# Nanobody design against a Thermomonosporaceae anti-anti-sigma factor

Target, an anti-anti-sigma factor from Thermomonosporaceae: MEVNPEFDDGILKIVRTFEPEGLRVEGELDAARHSVFAEQLRRLRSGRNVHLDLSRLGFIDLGGLHLLAKHATRLPADAALVLDHLSPDVESVIDMVGWHRLPGLARGRRLAETGGNA

Starting nanobody, numbered sequentially along the chain: QVQLQESGGGLVQAGGSLRLSCAASGNTEGIIASGWYRQAPGKERELVAGILASGTTNYADSVKGRFTISRDNAKNTVYLQMNSLKPEDTAVYYCAVISVDPPRGDGVIIYWGQGTQVTVSS

Modelled complex:
Amino acid sequence: MEVNPEFDDGILKIVRTFEPEGLRVEGELDAARHSVFAEQLRRLRSGRNVHLDLSRLGFIDLGGLHLLAKHATRLPADAALVLDHLSPDVESVIDMVGWHRLPGLARGRRLAETGGNA
Amino acid sequence: QVQLQESGGGLVQAGGSLRLSCAASGNTEGIIASGWYRQAPGKERELVAGILASGTTNYADSVKGRFTISRDNAKNTVYLQMNSLKPEDTAVYYCAVISVDPPRGDGVIIYWGQGTQVTVSS
């Protein structure tokens, strides 16, 4: 089923996802798009894990990474902002900072990581 | 562009020490973090140690207390002192730096070295 995006300016596209609840983020998340992205994160219900599908994300800046970390601190202690399909490069950046310094931020599924898990 | 050159790898007996160096050249003023990764045959690449521009360090649990990362800003060089080496430390070690790229403001790019082999014999 095709769903209208929450935001689409031809550079950044944000689509609400369900099962799991979250967003798919497509394209480029640069300084001009930080406030829109922050707003979309705020609209998600807290109280359980929230998933970001990053499989179509082509660019993220430091401010974008900071927004992810900031939002994760607002979640309940037993919930996480789960980053699905991190590119190896973005994953390496977060690894170098240290996942333990980013409470509430969690690495999610990798494409083909589990193989047979549909 | 940033270019990285690792050195200091080699063969060492268990319990020994090695010091890895990674010299950065090119457009180095945008570097905000530097670190070391390793990859053993058949395994995924993993973080070993990182150091942020602030001086804050991060280590994998498997190397804490044995490895020390440091940086010489004047030489644009990051070091990994590896003590009490174990056979499971055998891997190709890759230097990596995180840089901000001026064309996209503070866009984040990671650069990789070509790797240096560390082999720890029992």

However plausible they look, the structures and binding effects described here were computed, not measured.

## The binder face along the target's M96 helix

In our computational screen, G35R/I98V was predicted to bind far more weakly than the starting design, which served as the initial reference. Binder G35, in CDR1, had only grazed target M96, while I98 in CDR3 had packed against target V93 and M96. The variant gave no reliable pose. A long, charged arginine may not have fitted where glycine had left room for the methionine.

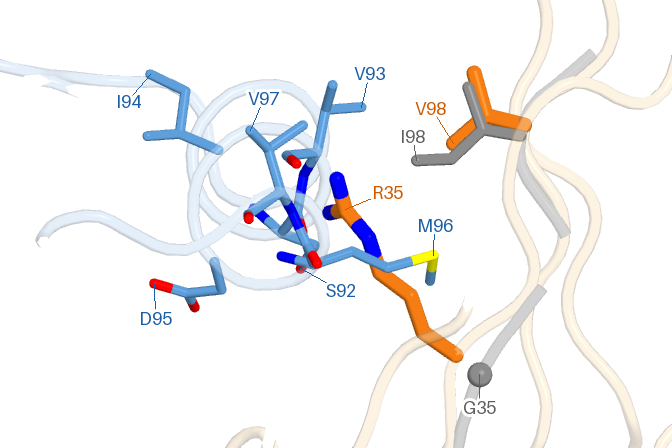
G35R/I98V laid onto the earlier pose near target V93 and M96, with old side chains gray, new ones orange and target residues blue. Throughout, dashed lines are the polar contacts of just the one model drawn; the text goes by what most predictions agree on, which may be fewer bonds.

The D106L/I110K variant showed much poorer predicted binding. In CDR3, D106 had formed a backbone-to-backbone hydrogen bond with target L62, and I110 had rested against target D89. Lysine might have been expected to pair with that aspartate, but the complex could not be modelled with confidence, and neither change could be blamed alone.

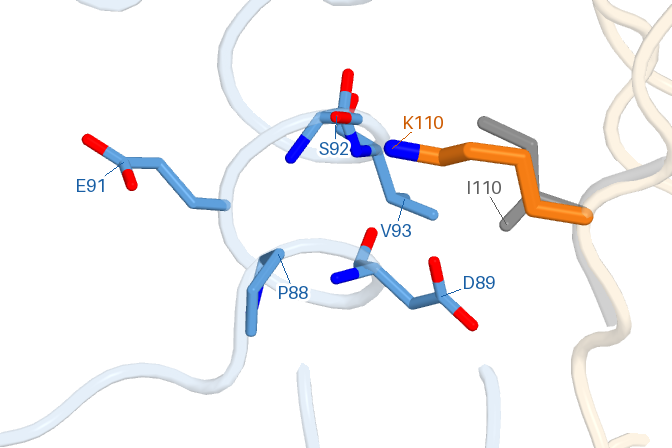
I110K laid onto the earlier pose near target D89 and S92.

As for N58R/A96D, it was predicted to bind the target far worse, with no dependable pose. N58 in CDR2 had hydrogen-bonded to the backbone of target D95, and binder A96 had lain at the edge of target M96. Arginine may have been repelled by target R101, and aspartate would have put a charge beside a nonpolar side chain.

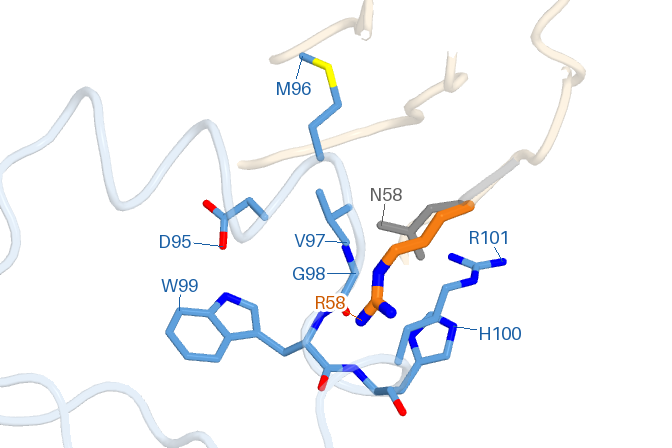
N58R laid onto the earlier pose near target D95 and R101.

In the screen, G35T/V108L was predicted to weaken binding greatly. V108 in CDR3 had sat against target D61, L62 and V93, and no convincing pose remained. Both changes added bulk, beside target M96 and L62 respectively, so crowding was a plausible cause.

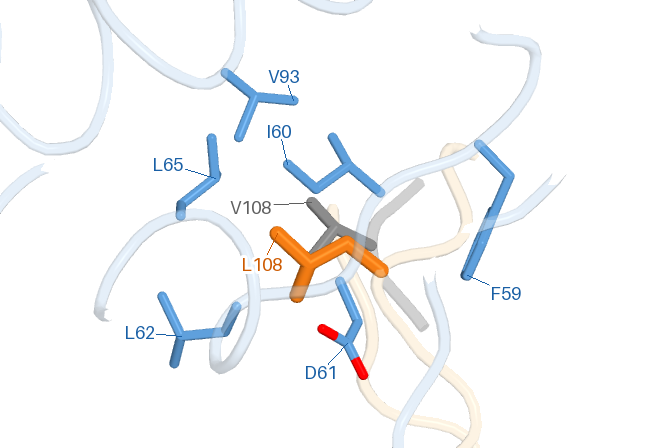
V108L with target D61, L62, L65 and V93.

## CDR3 and the target loops around E28 and F59

The I98V/G105R variant showed much better predicted binding and became the reference. Binder V98 kept the isoleucine's packing on target V93 and M96, which suggested that G35R had been the problem in the earlier pairing. Where G105 had made no lasting contact, R105 formed salt bridges with target E28 and D30 and lay against F59. It displaced binder R104 from E28 and F59, and binder V108 gained contact with target L65. Arginine seemed well suited here, with a charged tip for the acids and a long stem for the aromatic ring, though its contribution was not isolated.

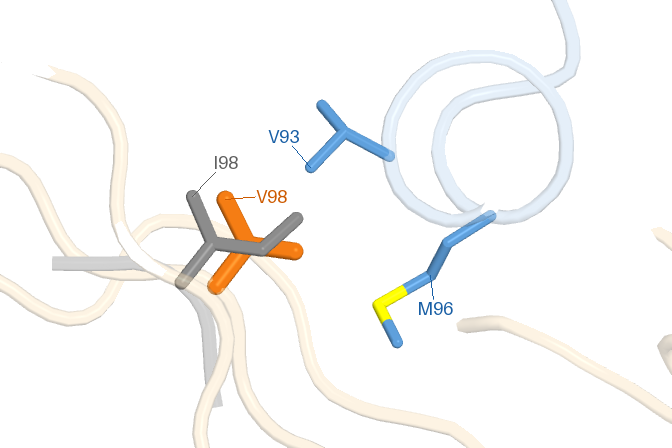
I98V with target V93 and M96.

With G50A/R105H, the binder was predicted to hold the target less well than the new reference. A50 in CDR2 turned a glancing contact with target M96 into real packing. H105, however, lost the salt bridges and only brushed target F59. Histidine is shorter than arginine and mostly uncharged, and the added methyl group at position 50 apparently could not compensate.

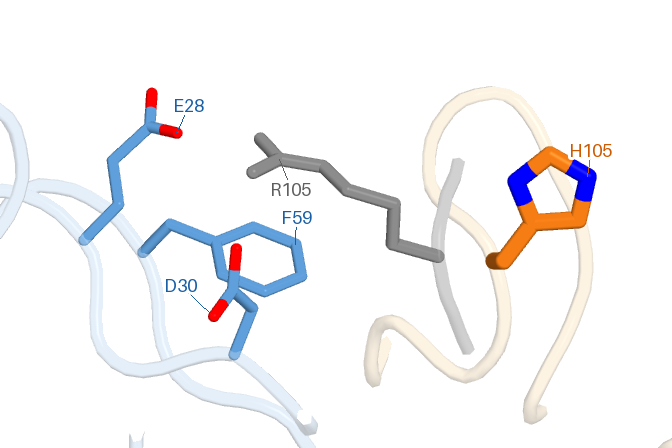
R105H with target E28, D30 and F59.

In our calculations, L52A/A96M was predicted to weaken binding severely, leaving no credible pose. L52 in CDR2 had packed on target V97, a contact that alanine was probably too short to keep. Methionine at binder position 96 may also have crowded the target's own M96.

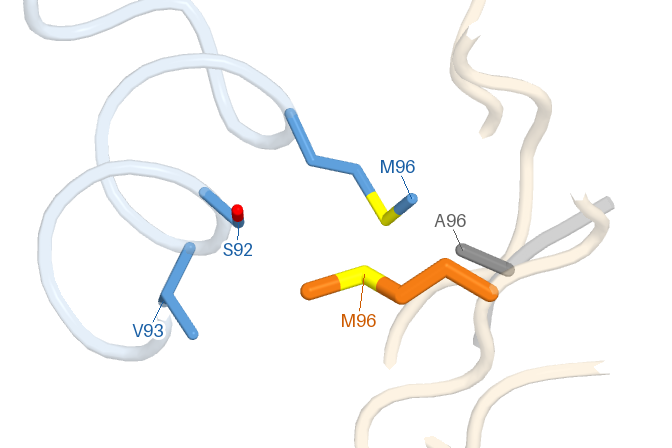
Binder A96M with target S92, V93 and M96.

The I32L/R105G variant showed far poorer predicted binding. L32 in CDR1 packed on target L62 just as isoleucine had, whereas G105 gave up the contacts with target E28, D30 and F59. Since the other change kept its contact, this reversal strengthened the case for arginine at 105.

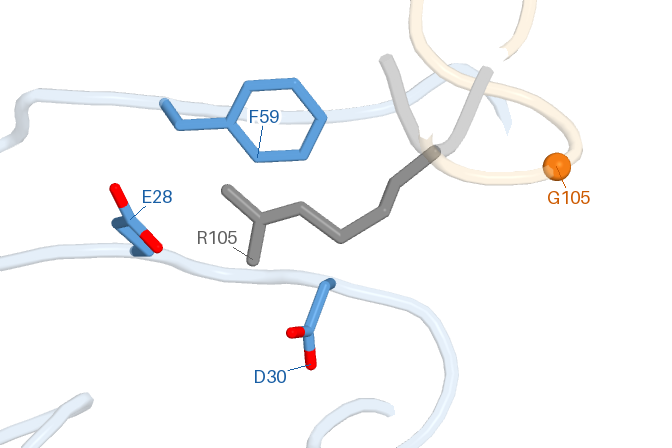
R105G with target E28, D30 and F59.

For R105F/D106K, the prediction was much weaker binding. F105 could not form salt bridges and made only marginal contact with target F59, so an aromatic ring did not replace the arginine's packing either. K106 lost the backbone hydrogen bond to target L62 and merely grazed F59, while binder V108 came away from target L65. Together these losses suggested that the loop had shifted.

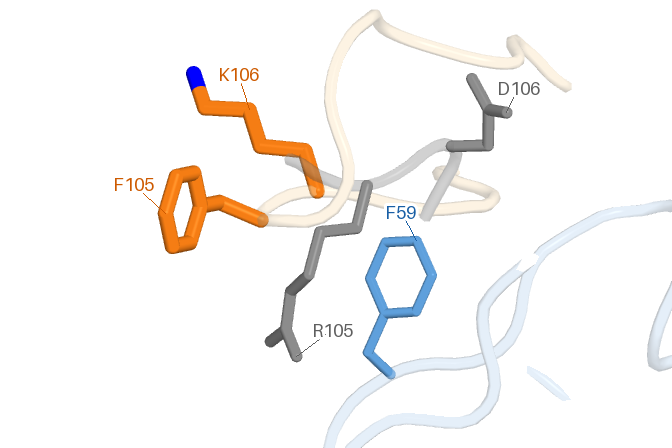
R105F/D106K near target F59, with the old binder laid onto the new pose.

## CDR2 and the flanks of the hydrophobic patch

In the screen, G35R/N58D was predicted to weaken binding sharply. Binder N58 in the reference had hydrogen-bonded to the backbone of target M96, and aspartate lacks the amide needed to donate such a bond. Arginine at binder position 35 again came with no reliable pose, consistent with a shortage of room beside target M96.

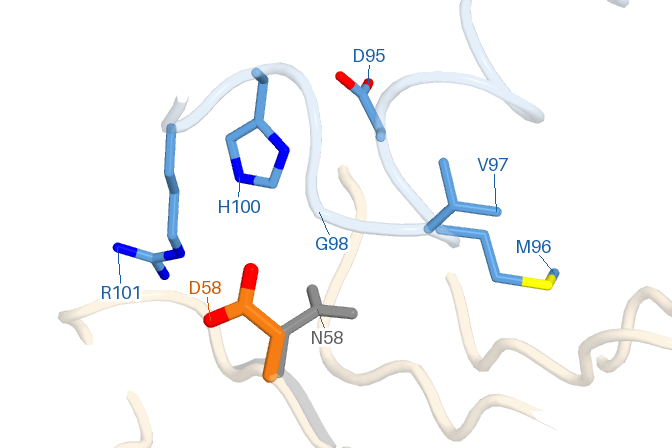
N58D laid onto the earlier pose near target D95, M96 and R101.

The V97I/R105I variant showed much poorer predicted binding and could not be placed confidently. Binder V97, at the base of CDR3, had touched target M96 only lightly, so its role was unclear. Isoleucine at 105 removed the charge that had paired with target E28 and D30, the likelier cause.

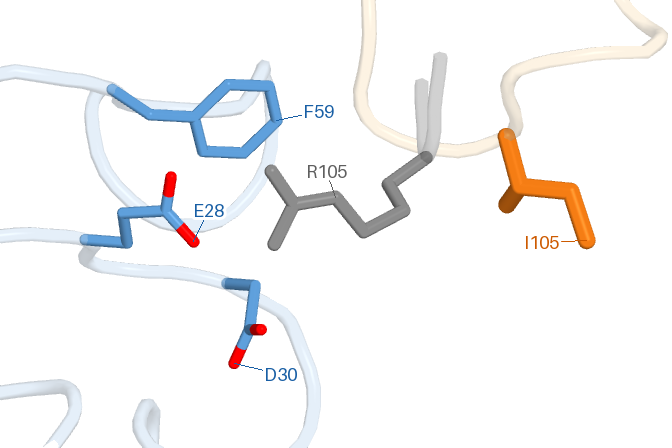
R105I laid onto the earlier pose near target E28, D30 and F59.

As for Y59W/I110T, it was predicted to bind the target worse. W59 in CDR2 kept the hydrogen bond from the binder's backbone to target R101. Isoleucine at 110 had packed on target D89 and S92; threonine hydrogen-bonded to both and still packed on S92, which binder V98 now also reached. However, framework Y37 lost its hydrogen bond and packing with S92, and binder V108 left target D61. The new polar contacts seemed to come at the expense of established ones.

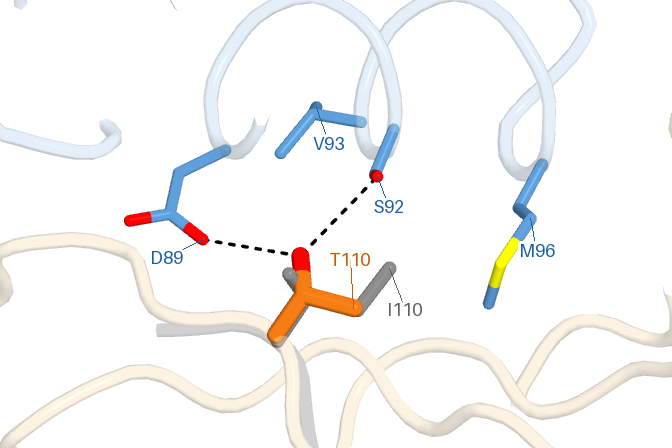
I110T with target D89, S92, V93 and M96.

In our computational screen, P102R/G107I was predicted to strengthen binding, and it became the reference. G107 had skimmed target F59, I60 and D61, whereas I107 packed on F59, giving the ring a nonpolar partner. Binder position 102, also in CDR3, had no stable target contact before or after, although removing proline could have altered the loop. Binder I32 lost its packing on target L62, and V108 its packing on D61. The F59 contact was the most visible explanation for the gain, but the changes were not tested separately.

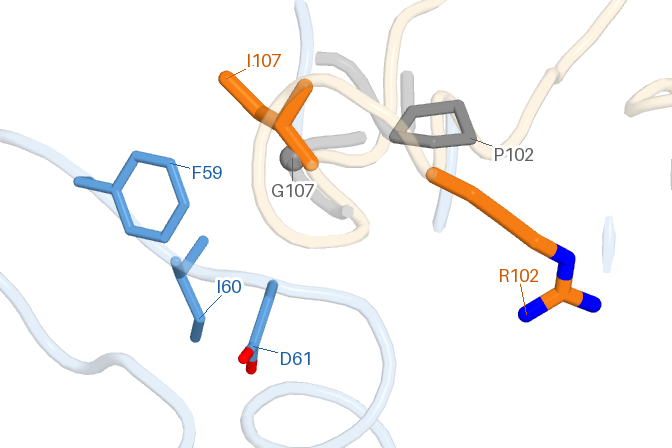
P102R/G107I with target F59, I60 and D61.

The S34N/N58H variant showed essentially unchanged predicted binding and was not carried forward. Position 34 in CDR1 stayed at the fringe of target M96. Binder N58 had hydrogen-bonded to target R101 and the M96 backbone; H58 instead bonded to the backbone of target D95 and M96 and packed on V97 and G98. Binder A96 also gained packing on target M96, and I110 on V93. Histidine seemed to preserve the donor role, but the extra contacts brought no net benefit.

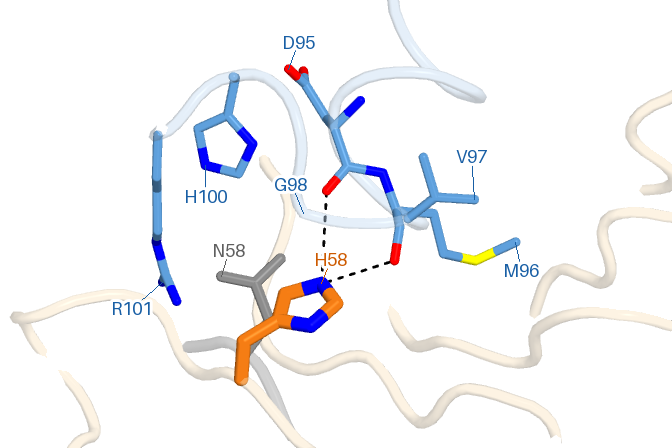
N58H with target D95, M96, V97, G98 and R101.

## The surface around target L62 and S92

With A96T/D106A, the binder was predicted to hold the target far less well, and no trustworthy pose emerged. Threonine added a branched, polar group beside target M96. Alanine could in principle have kept the backbone hydrogen bond from binder position 106 to target L62, so any cost there may have come through loop shape.

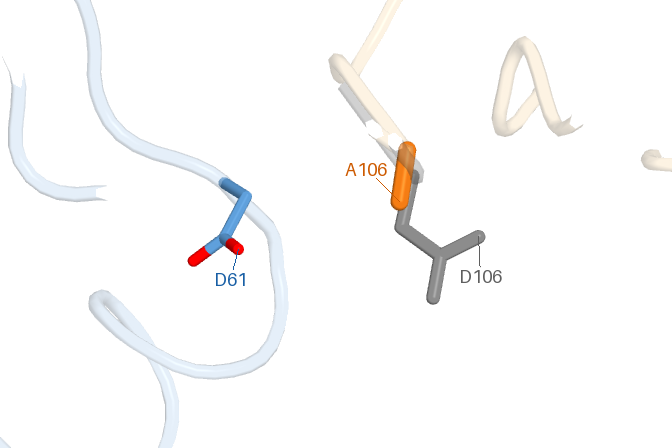
D106A with target D61.

In the calculations, Y59M/V100R was predicted to weaken binding greatly. Binder M59 retained the backbone hydrogen bond to target R101, as tryptophan had. V100 in CDR3 had packed on target L62, but arginine hardly reached it. Binder I32 regained L62, while V108 lost target L65. A long, charged side chain appeared to be a poor partner for this leucine.

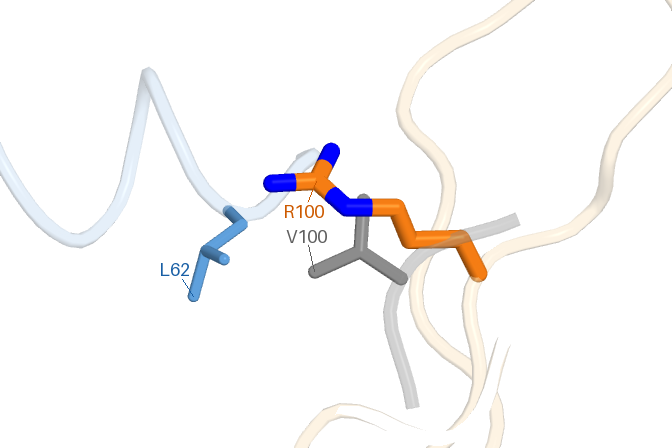
V100R with target L62.

The S34D/I110M variant showed far poorer predicted binding, without a reliable pose. Aspartate brought a charge near target M96, where neutral asparagine had been tolerated. Flexible methionine replaced the branched isoleucine that had packed on target D89 and S92. Either change could have been responsible.

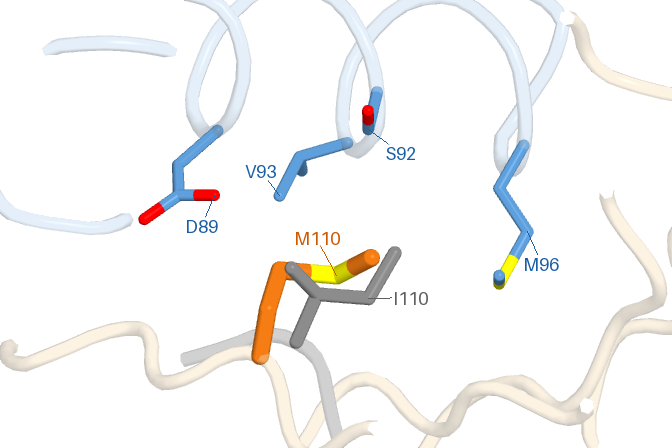
I110M with target D89, S92, V93 and M96.

For R105Y/I107V, the prediction was much weaker binding. Binder V107 still packed on target F59, but Y105 only grazed it and lost the salt bridges to E28 and D30. Binder I32 regained target L62, while V108 lost L65 and I110 lost S92. As with the other replacements for R105, the missing charge was the probable cause.

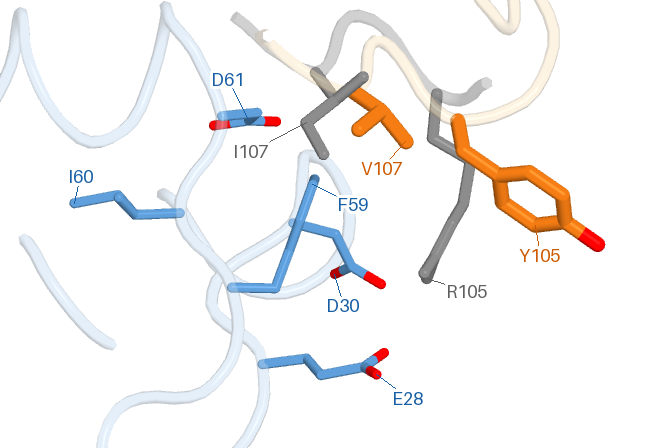
R105Y/I107V with target E28, D30 and F59.

In the screen, V100T/R104I was predicted to weaken binding. Binder T100 still packed on target L62, and I32 returned to it, while I104 lost the arginine's faint contact with target F59. The contacts did not clearly explain the drop, though a hydroxyl beside leucine may have been unfavorable.

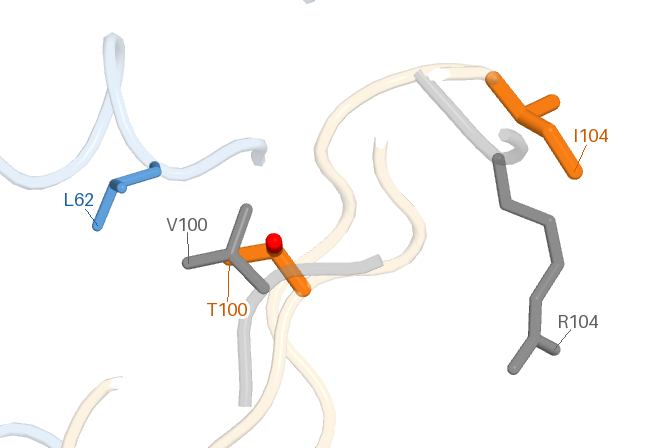
V100T/R104I with target L62.

## What the predictions favor at this interface

The best design carried I98V/P102R/G105R/G107I. It was predicted to bind far better than the start, with moderate confidence in its modelled interface.

Its sequence: QVQLQESGGGLVQAGGSLRLSCAASGNTEGIIASGWYRQAPGKERELVAGILASGTTNYADSVKGRFTISRDNAKNTVYLQMNSLKPEDTAVYYCAVVSVDRPRRDIVIIYWGQGTQVTVSS

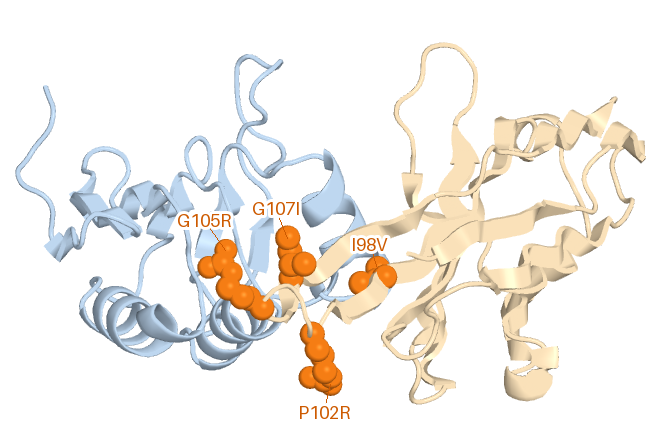
The whole final complex, with the target pale blue, the binder pale orange and side chains that differ from the start as orange spheres.

The predictions favored a nonpolar surface over the target's helices. Binder A33, Y37, L47 and V98 covered target M96, L52 met target V97, and V100 and V108 met target L62, with V108 also reaching L65 and V93. Binder I110 and W112 packed on target S92. Small residues at binder positions 35 and 96 were preferred, since every variant that enlarged them lost its pose.

At the edges, the clearest preference was for arginine at binder position 105, facing target E28 and D30, with a branched nonpolar residue at 107 against F59. The models also favored a neutral hydrogen-bond donor at binder position 58, and keeping the hydrogen bonds from Y37 to target S92 and from D106 to L62. Framework E44 paired with target R110 but lay near E113, and binder K64 lay near target R101; these like-charge neighbors went untested.

The predictions argued against added charge or substantial bulk beside target M96 and L62, against replacing R105, and against gaining polar contacts at the cost of existing packing. Because all changes came in pairs, these single-position preferences remained inferences.